# Side-chain chemistry of a minibinder against a Crp/Fnr family regulator

A helical surface that mixes nonpolar and charged side chains poses a double problem: a binder must cover the nonpolar groups without leaving polar ones cut off from water and unpaired. The surface here belongs to a Crp/Fnr family transcriptional regulator from Flavobacteriaceae, and the binder is a 64-residue, three-helix design. Every structure and binding effect described here is predicted by computation, not measured.

Target sequence: MQDVLNQKLEALKLKNSQAYQDFNEAFKQGFASKGEILEPSNSTCKYLYILQSGITKQFRDKEDGTEHIIWFNFAGDLVTAFRSFVERTPTNEGIKVIADCTYLKVPRDKCYQLVEMYHEVETFVREMLEIYLIQSEERVFFLQALTAKEKYSYLQKNMPYFIQDLPQKELAKFLGITRETLSRIRKYS

Starting binder: MFAFLLRSSGSSKRIKVYEAMIEIAEDIIRFLEQLNSKNAKSFLAFFRSVLRRYKRRLEEEKKK

In silico complex, binder last:
């Protein structure tokens, strides 16, 4: 994601330097400590984030009081509760910091303003949505079609930072296994 | 790669994949429909074709 994002930003800069400048100026620097909530699960998401460092989890509260983990995001990822961002409605999805983060954030309304103002920003957004669709196909297959062992193997091969950088408790919860089972998989894999 | 693995998976797993992709495509289409832009119509056509493809696949899978 990070290299692709940088490629697309560089292309935007070459096509229209004013659009690139206005796009960059719209993003504001932020910091959040482990445990902080970037987007509460019962609110309307009004921001798009680019993580520069740290880890967030995207989660949904279940009726039994536990969390269902949707995904984890790392440096270079674009992060938002996309349905809430689009529909302007509350959702039970939230975004929580699980390792201290630095990030850039932009208000939703500013994103729409820039797209309306600059054809080159609209093209950039369309290209990012195509990438989002492709990555979503991979994510959906991972979540819906793989067993816990297959998920671990897939992460180890294709996204090793999930294995390396996630707290063992969070990774075990995401895979739907106990921490003890995860320890055995890590030891003998 | 995923197309091959998906074809070899069980029918209920394929249905879940198609349902999730329909939701994602619908979210993208909703976003694009809010844009006040000439080019949004051509962008919509692409994502609407993706949505139709997954809806057709889902319908065909449920008939099996």

The binder's second helix runs along the site, with the first and third helices adding contacts. Each step makes one mutation in the reference, meaning the best design so far, and is compared with it. In the descriptions, residues numbered above 64 always belong to the target, and lower numbers to the binder.

## The central helix

Step 1 is D27N. Binder Asp27 lies against target Phe82 and Arg83, forming a salt bridge with the arginine while sitting near the like-charged Glu87. Computed binding goes down, and the starting design remains the reference. Asn27 keeps both surface contacts but not the salt bridge. The likely reason is that the amide gives up a charge pair and offers nothing sufficient in exchange.

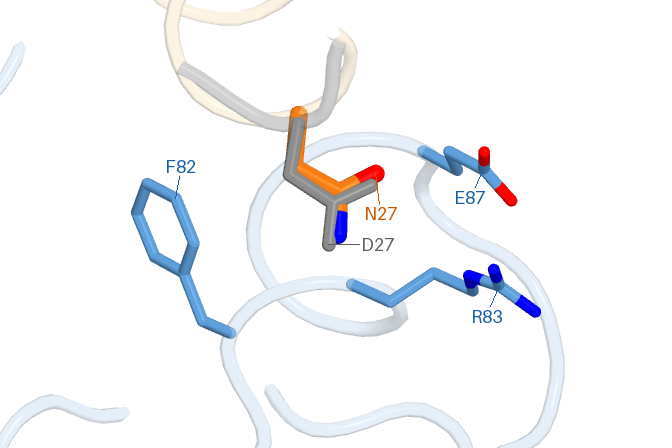
Binder mutation D27N beside target Phe82, Arg83 and Glu87, with the old side chain gray, the new one orange and target residues blue. Throughout, dashed lines are the polar contacts of just the one model drawn; a bond that most other predictions lack is treated as absent in the text.

Step 2, I24T, changes an isoleucine that rests on target Tyr132 and Ser136. The variant comes out behind in the prediction and is dropped. Thr24 keeps those neighbors and adds Leu133, while binder Met21 shifts from Val140 to Leu133 and Leu35 loses Tyr112. Threonine probably places a hydroxyl in largely nonpolar surroundings, where it makes no hydrogen bond to the target.

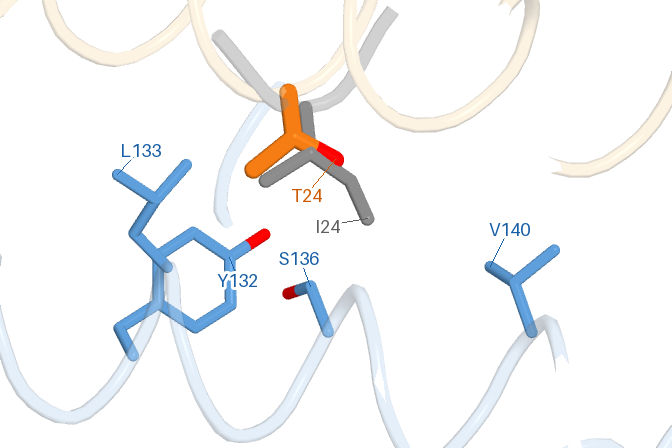
I24T with target Tyr132, Leu133, Ser136 and Val140.

In step 3, F31Y adds a hydroxyl to a binder ring enclosed by target Phe82, Val86, Tyr112, Val125 and Leu129. The predicted effect is strongly negative, and Phe31 stays. The variant cannot be placed reliably on the target, so its contacts are unknown. A plausible reading is that this hydrophobic pocket fits phenylalanine closely and accommodates neither the added length nor the polarity.

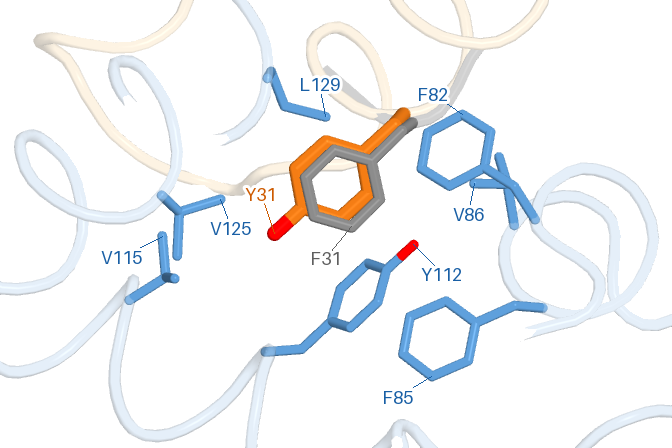
F31Y among target Phe82, Phe85, Val86, Tyr112, Val115, Val125 and Leu129.

Step 4, I24V, shortens the side chain that meets target Tyr132 and Ser136 by one carbon. Computed binding goes up, and this variant becomes the reference. Val24 retains only Ser136; elsewhere, binder Phe2 gains Glu137 and Asn36 loses Glu116. These contacts do not explain the gain, although a smaller residue may let the helix seat more comfortably. Since valine and threonine have nearly the same shape, the comparison suggests that polarity was the trouble in step 2.

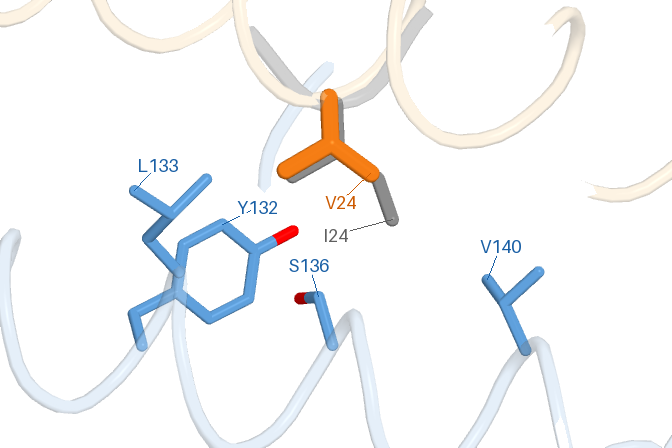
I24V with target Tyr132, Leu133, Ser136 and Val140.

Step 5 is E23W, at a binder glutamate that forms a salt bridge with target Arg83. The variant is far inferior by the score and is discarded. Trp23 still lies against the arginine, but the charge pair is gone. An indole ring can interact well with a cation, yet here it seems a poor substitute for a carboxylate, and its bulk may add to the cost.

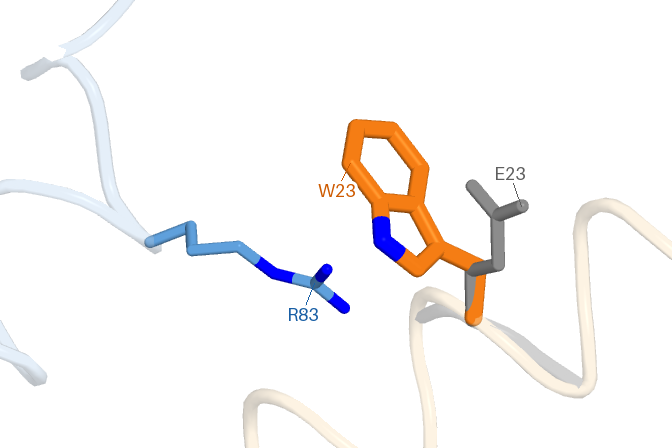
E23W beside target Arg83.

## The third helix beside target Glu130

Step 6, F46L, alters a binder phenylalanine that only grazes target Glu130 and Leu133. The predicted effect is negative, so Phe46 is retained. Leu46 has just a marginal contact with Glu130, and the distant binder Phe2 exchanges Glu137 for Glu138 and Tyr154. So small a local change hardly explains the result. The ring may help support the binder's own helices.

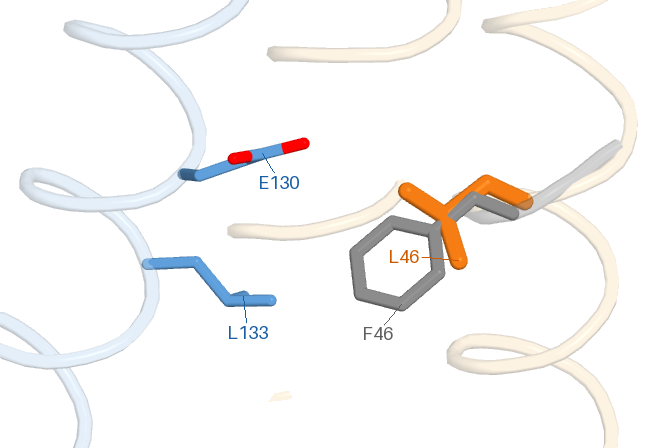
F46L near target Glu130 and Leu133.

## The central helix from target Phe82 to Leu133

In step 7, I28M replaces a binder isoleucine set against target Leu129, Tyr132 and Leu133. Computed binding goes down sharply, and the reference stands. No dependable model of the complex emerges. Methionine is also nonpolar, but it is longer, unbranched and more flexible, so the result suggests that this patch needs a particular shape as well as hydrophobicity.

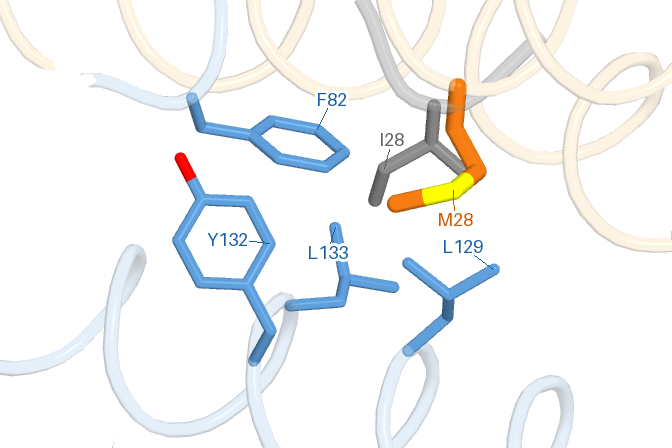
I28M, laid onto the earlier design's pose, with target Phe82, Leu129, Tyr132 and Leu133.

Step 8, D27W, returns to the aspartate that touches target Phe82 and pairs with Arg83. This variant comes out far behind in the prediction and is not kept. Its position on the target is uncertain. Tryptophan cannot form the salt bridge, and its large rigid ring probably crowds a spot next to the pocket that holds binder Phe31.

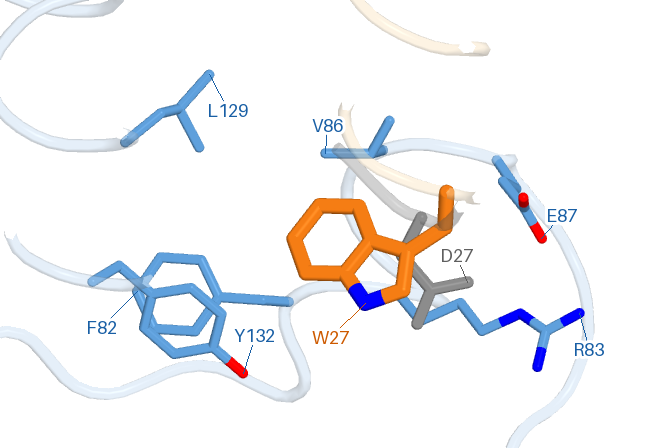
D27W with target Phe82, Arg83, Val86, Glu87, Leu129 and Tyr132.

Step 9 tries D27L at the same aspartate, between target Phe82, Arg83 and Glu87. Computed binding is essentially unchanged, and the reference keeps Asp27. Leu27 touches Phe82 and Arg83 and also reaches Val86, with small rearrangements at binder Phe2 and Asn36. The salt bridge is therefore replaceable in the model. Added nonpolar contact, together with relief of the repulsion from Glu87, plausibly offsets its loss.

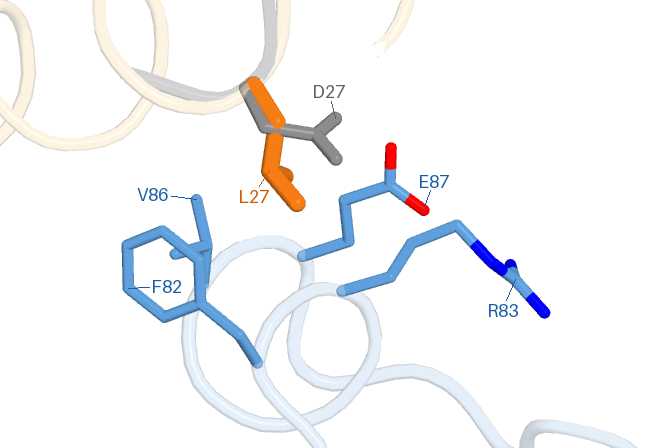
D27L with target Phe82, Arg83, Val86 and Glu87.

Step 10, F31Q, substitutes an amide for the ring held by target Phe82, Val86, Tyr112, Val125 and Leu129. By the score the variant is greatly inferior, and it is set aside. The prediction settles on no trustworthy binding mode. Glutamine would probably underfill the pocket while burying polar atoms that have few partners there.

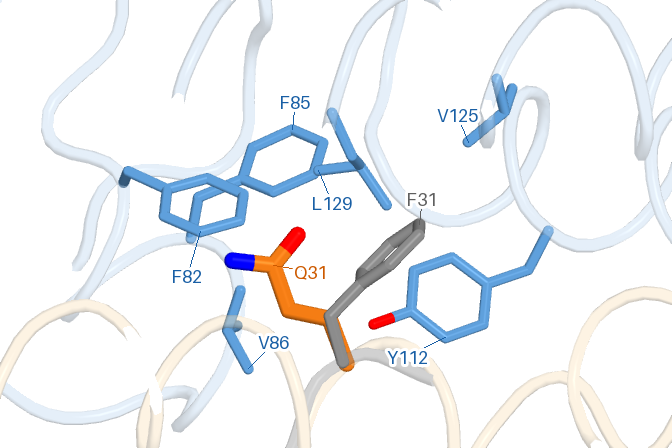
F31Q, laid onto the earlier design's pose, with target Phe82, Phe85, Val86, Tyr112, Val125 and Leu129.

In step 11, F31I puts an aliphatic side chain in place of that same enclosed ring. The predicted effect is large and negative, leaving the reference as it is. Again the complex cannot be modelled with confidence. Isoleucine preserves the nonpolar character, so taken with the tyrosine and glutamine variants, it suggests that the pocket selects for the size and flat shape of a phenyl ring too.

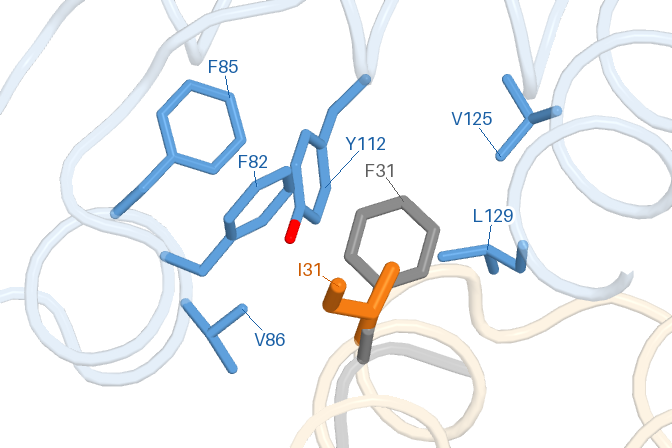
F31I among target Phe82, Phe85, Val86, Tyr112, Val125 and Leu129.

## Along the central helix from target Gln144 to Arg83

Step 12 is K16T, at a binder lysine that leans on target Gln144. The variant comes out about level in the prediction and is not carried forward. Thr16 maintains the contact. Elsewhere, binder Met21 moves from Val140 to Leu133, Phe2 gains Glu138, and the Asn36 backbone forms a hydrogen bond to Glu116. Lysine has no salt bridge with the target here, which may be why its charge and length matter little.

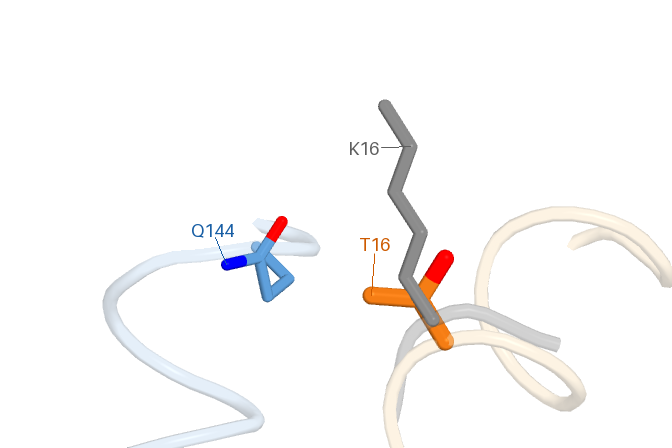
K16T beside target Gln144.

Step 13, V17T, changes a binder valine in contact with target Val140 and Gln144. Computed binding goes down, so Val17 remains. Thr17 touches only Val140, while binder Leu6 loses Phe141 and Asn36 regains Glu116. As at position 24, a hydroxyl in place of a methyl group seems to suit a nonpolar neighbor poorly, even though the shape is preserved.

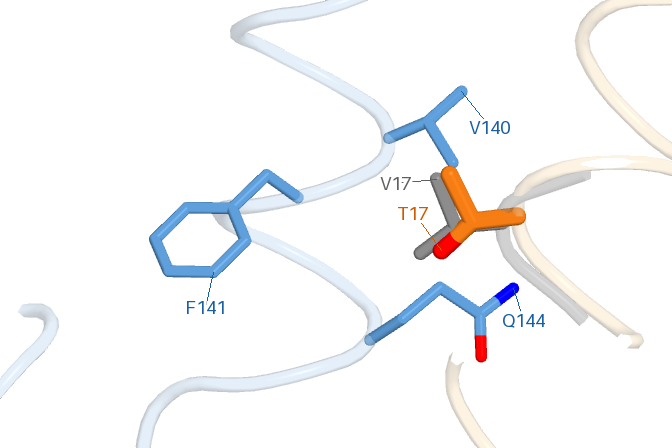
V17T with target Val140, Phe141 and Gln144.

In step 14, D27Q replaces the aspartate on target Phe82 and Arg83 with a longer, neutral side chain. The variant is inferior by the score and is dropped. Gln27 keeps both neighbors without the salt bridge, and binder Phe31 loses its contact with Phe82. Like asparagine, glutamine apparently supplies neither the charge pairing of aspartate nor the compensating nonpolar contact of leucine.

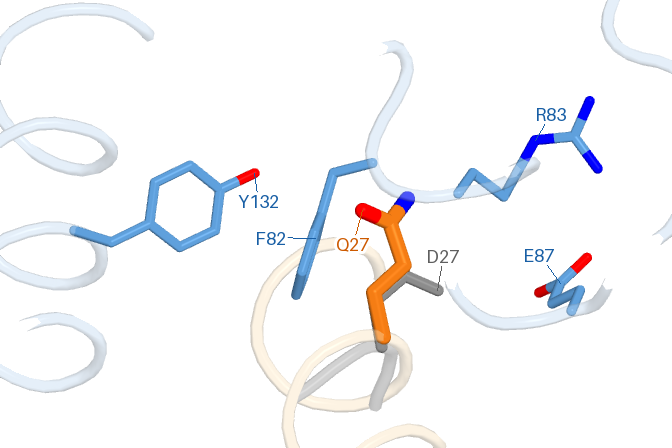
D27Q with target Phe82, Arg83, Glu87 and Tyr132.

## The loop and third helix around target Glu122

Step 15, F43D, concerns a binder phenylalanine lying across target Glu122 and Arg126. The predicted effect is positive, and the variant becomes the reference, now carrying I24V/F43D. Asp43 stays against Arg126 and forms a salt bridge with it, though it also sits near the negative Glu122. Among other shifts, binder Met21 trades Val140 for Leu133 and the Asn36 backbone bonds to Glu116. Those shifts also appeared in the neutral step 12, so the new charge pair is the likelier cause.

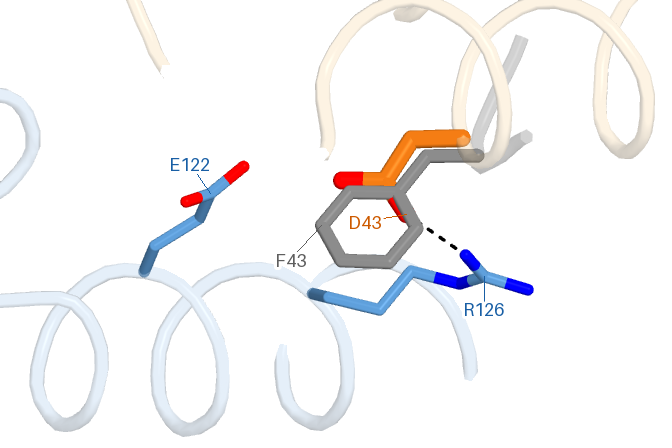
F43D beside target Glu122 and Arg126.

Step 16 is S37T, in the loop after the binder's central helix, where serine touches target Glu122 and forms a hydrogen bond with it. The variant comes out ahead in the prediction, making I24V/F43D/S37T the reference. Thr37 preserves the bond and extends its contacts to Val115 and Glu116. Some contacts lapse, including binder Phe47 with Leu133 and a hydrogen bond from the Ala40 backbone to Glu122. The added methyl group probably covers more surface while the hydroxyl keeps its partner.

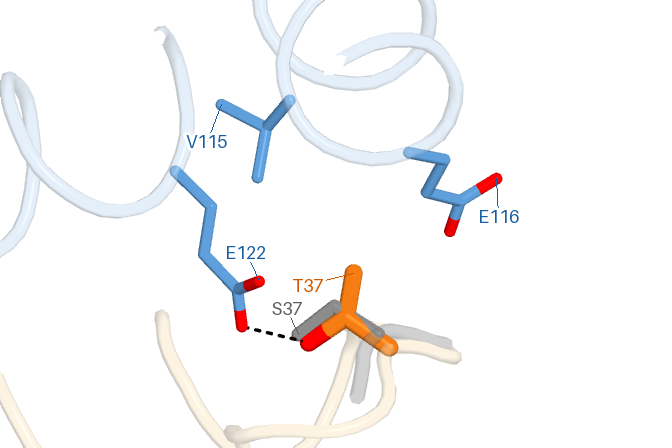
S37T with target Val115, Glu116 and Glu122.

## The central helix facing target Val140 and Leu129

Step 17, A20Q, enlarges a binder alanine that rests on target Val140. The predicted effect is neutral, and Ala20 stays in the reference. Gln20 keeps Val140 and reaches Gln144, while binder Met21 switches from Leu133 back to Val140. There appears to be room for a longer side chain, but the extra contact brings no hydrogen bond to the target and no evident benefit.

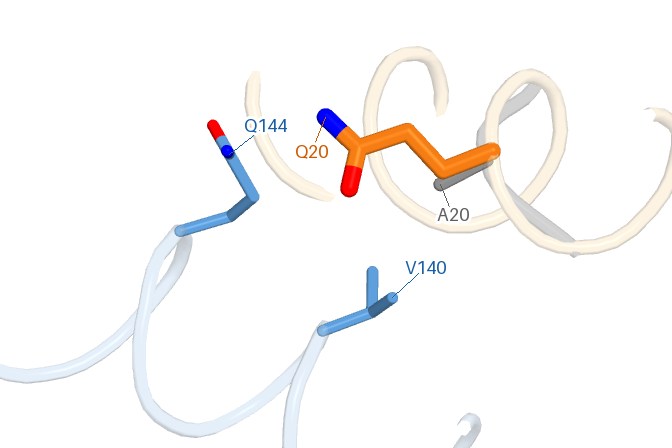
A20Q with target Val140 and Gln144.

In step 18, I28A cuts back the isoleucine that covers target Leu129, Tyr132 and Leu133. Computed binding goes down steeply, and the mutation is rejected. Ala28 loses those contacts and merely brushes Phe82. Binder Val24 picks up Leu133, while Thr37 loses Val115 and the Asn39 backbone loses a hydrogen bond to Glu122. Alanine probably leaves a gap in the hydrophobic center, consistent with the need for a close fit suggested by methionine.

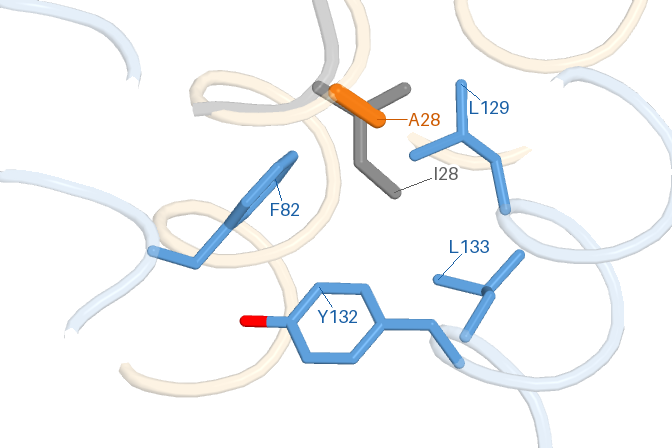
I28A with target Phe82, Leu129, Tyr132 and Leu133.

## The assembled interface

The best design overall carries I24V/S37T/F43D. It is far superior to the starting binder by the score, and its interface is predicted with confidence.

Final binder: MFAFLLRSSGSSKRIKVYEAMIEVAEDIIRFLEQLNTKNAKSDLAFFRSVLRRYKRRLEEEKKK

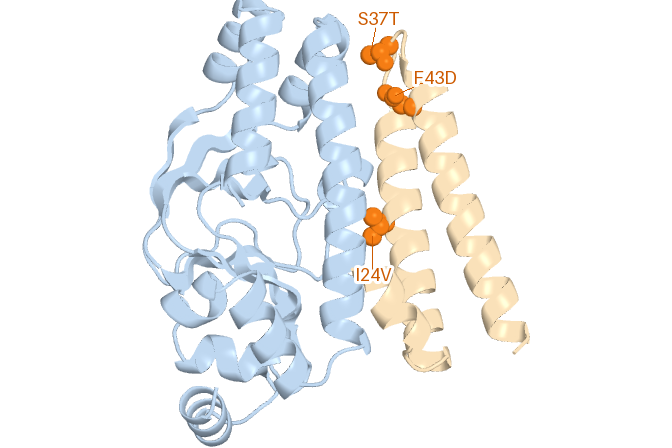
The whole final complex, with the target pale blue, the binder pale orange and the side chains that differ from the start as orange spheres.

The predictions favor a closely fitted hydrophobic center. Binder Phe31 fills the pocket formed by target Phe82, Val86, Tyr112, Val125 and Leu129, and Ile28 covers Leu129, Tyr132 and Leu133. Every replacement tried at either position carries a large predicted cost, including the nonpolar ones. Along the same helix, small nonpolar side chains are preferred: valine at 24, by target Tyr132 and Ser136, and valine at 17, against Val140. Phenylalanine is favored over leucine at 46, for reasons the contacts leave unclear.

Around this center, the predictions favor acidic partners for the target's arginines, with binder Glu23 and Asp27 at Arg83 and Asp43 at Arg126. Leucine does about as well as aspartate at 27. Threonine suits position 37, where its hydroxyl pairs with target Glu122 and the residue also meets Val115. Positions 16 and 20 tolerate the substitutions tried. Other modelled contacts, such as those of the first helix with target Phe141 and the hydrogen bonds of binder Gln34, remain untested.

The changes to avoid, on this computed evidence, are altered shapes at binder positions 28 and 31, tryptophan at 23 or 27, neutral amides at 27, and threonine at 17 or 24, where its hydroxyl finds no partner on the target.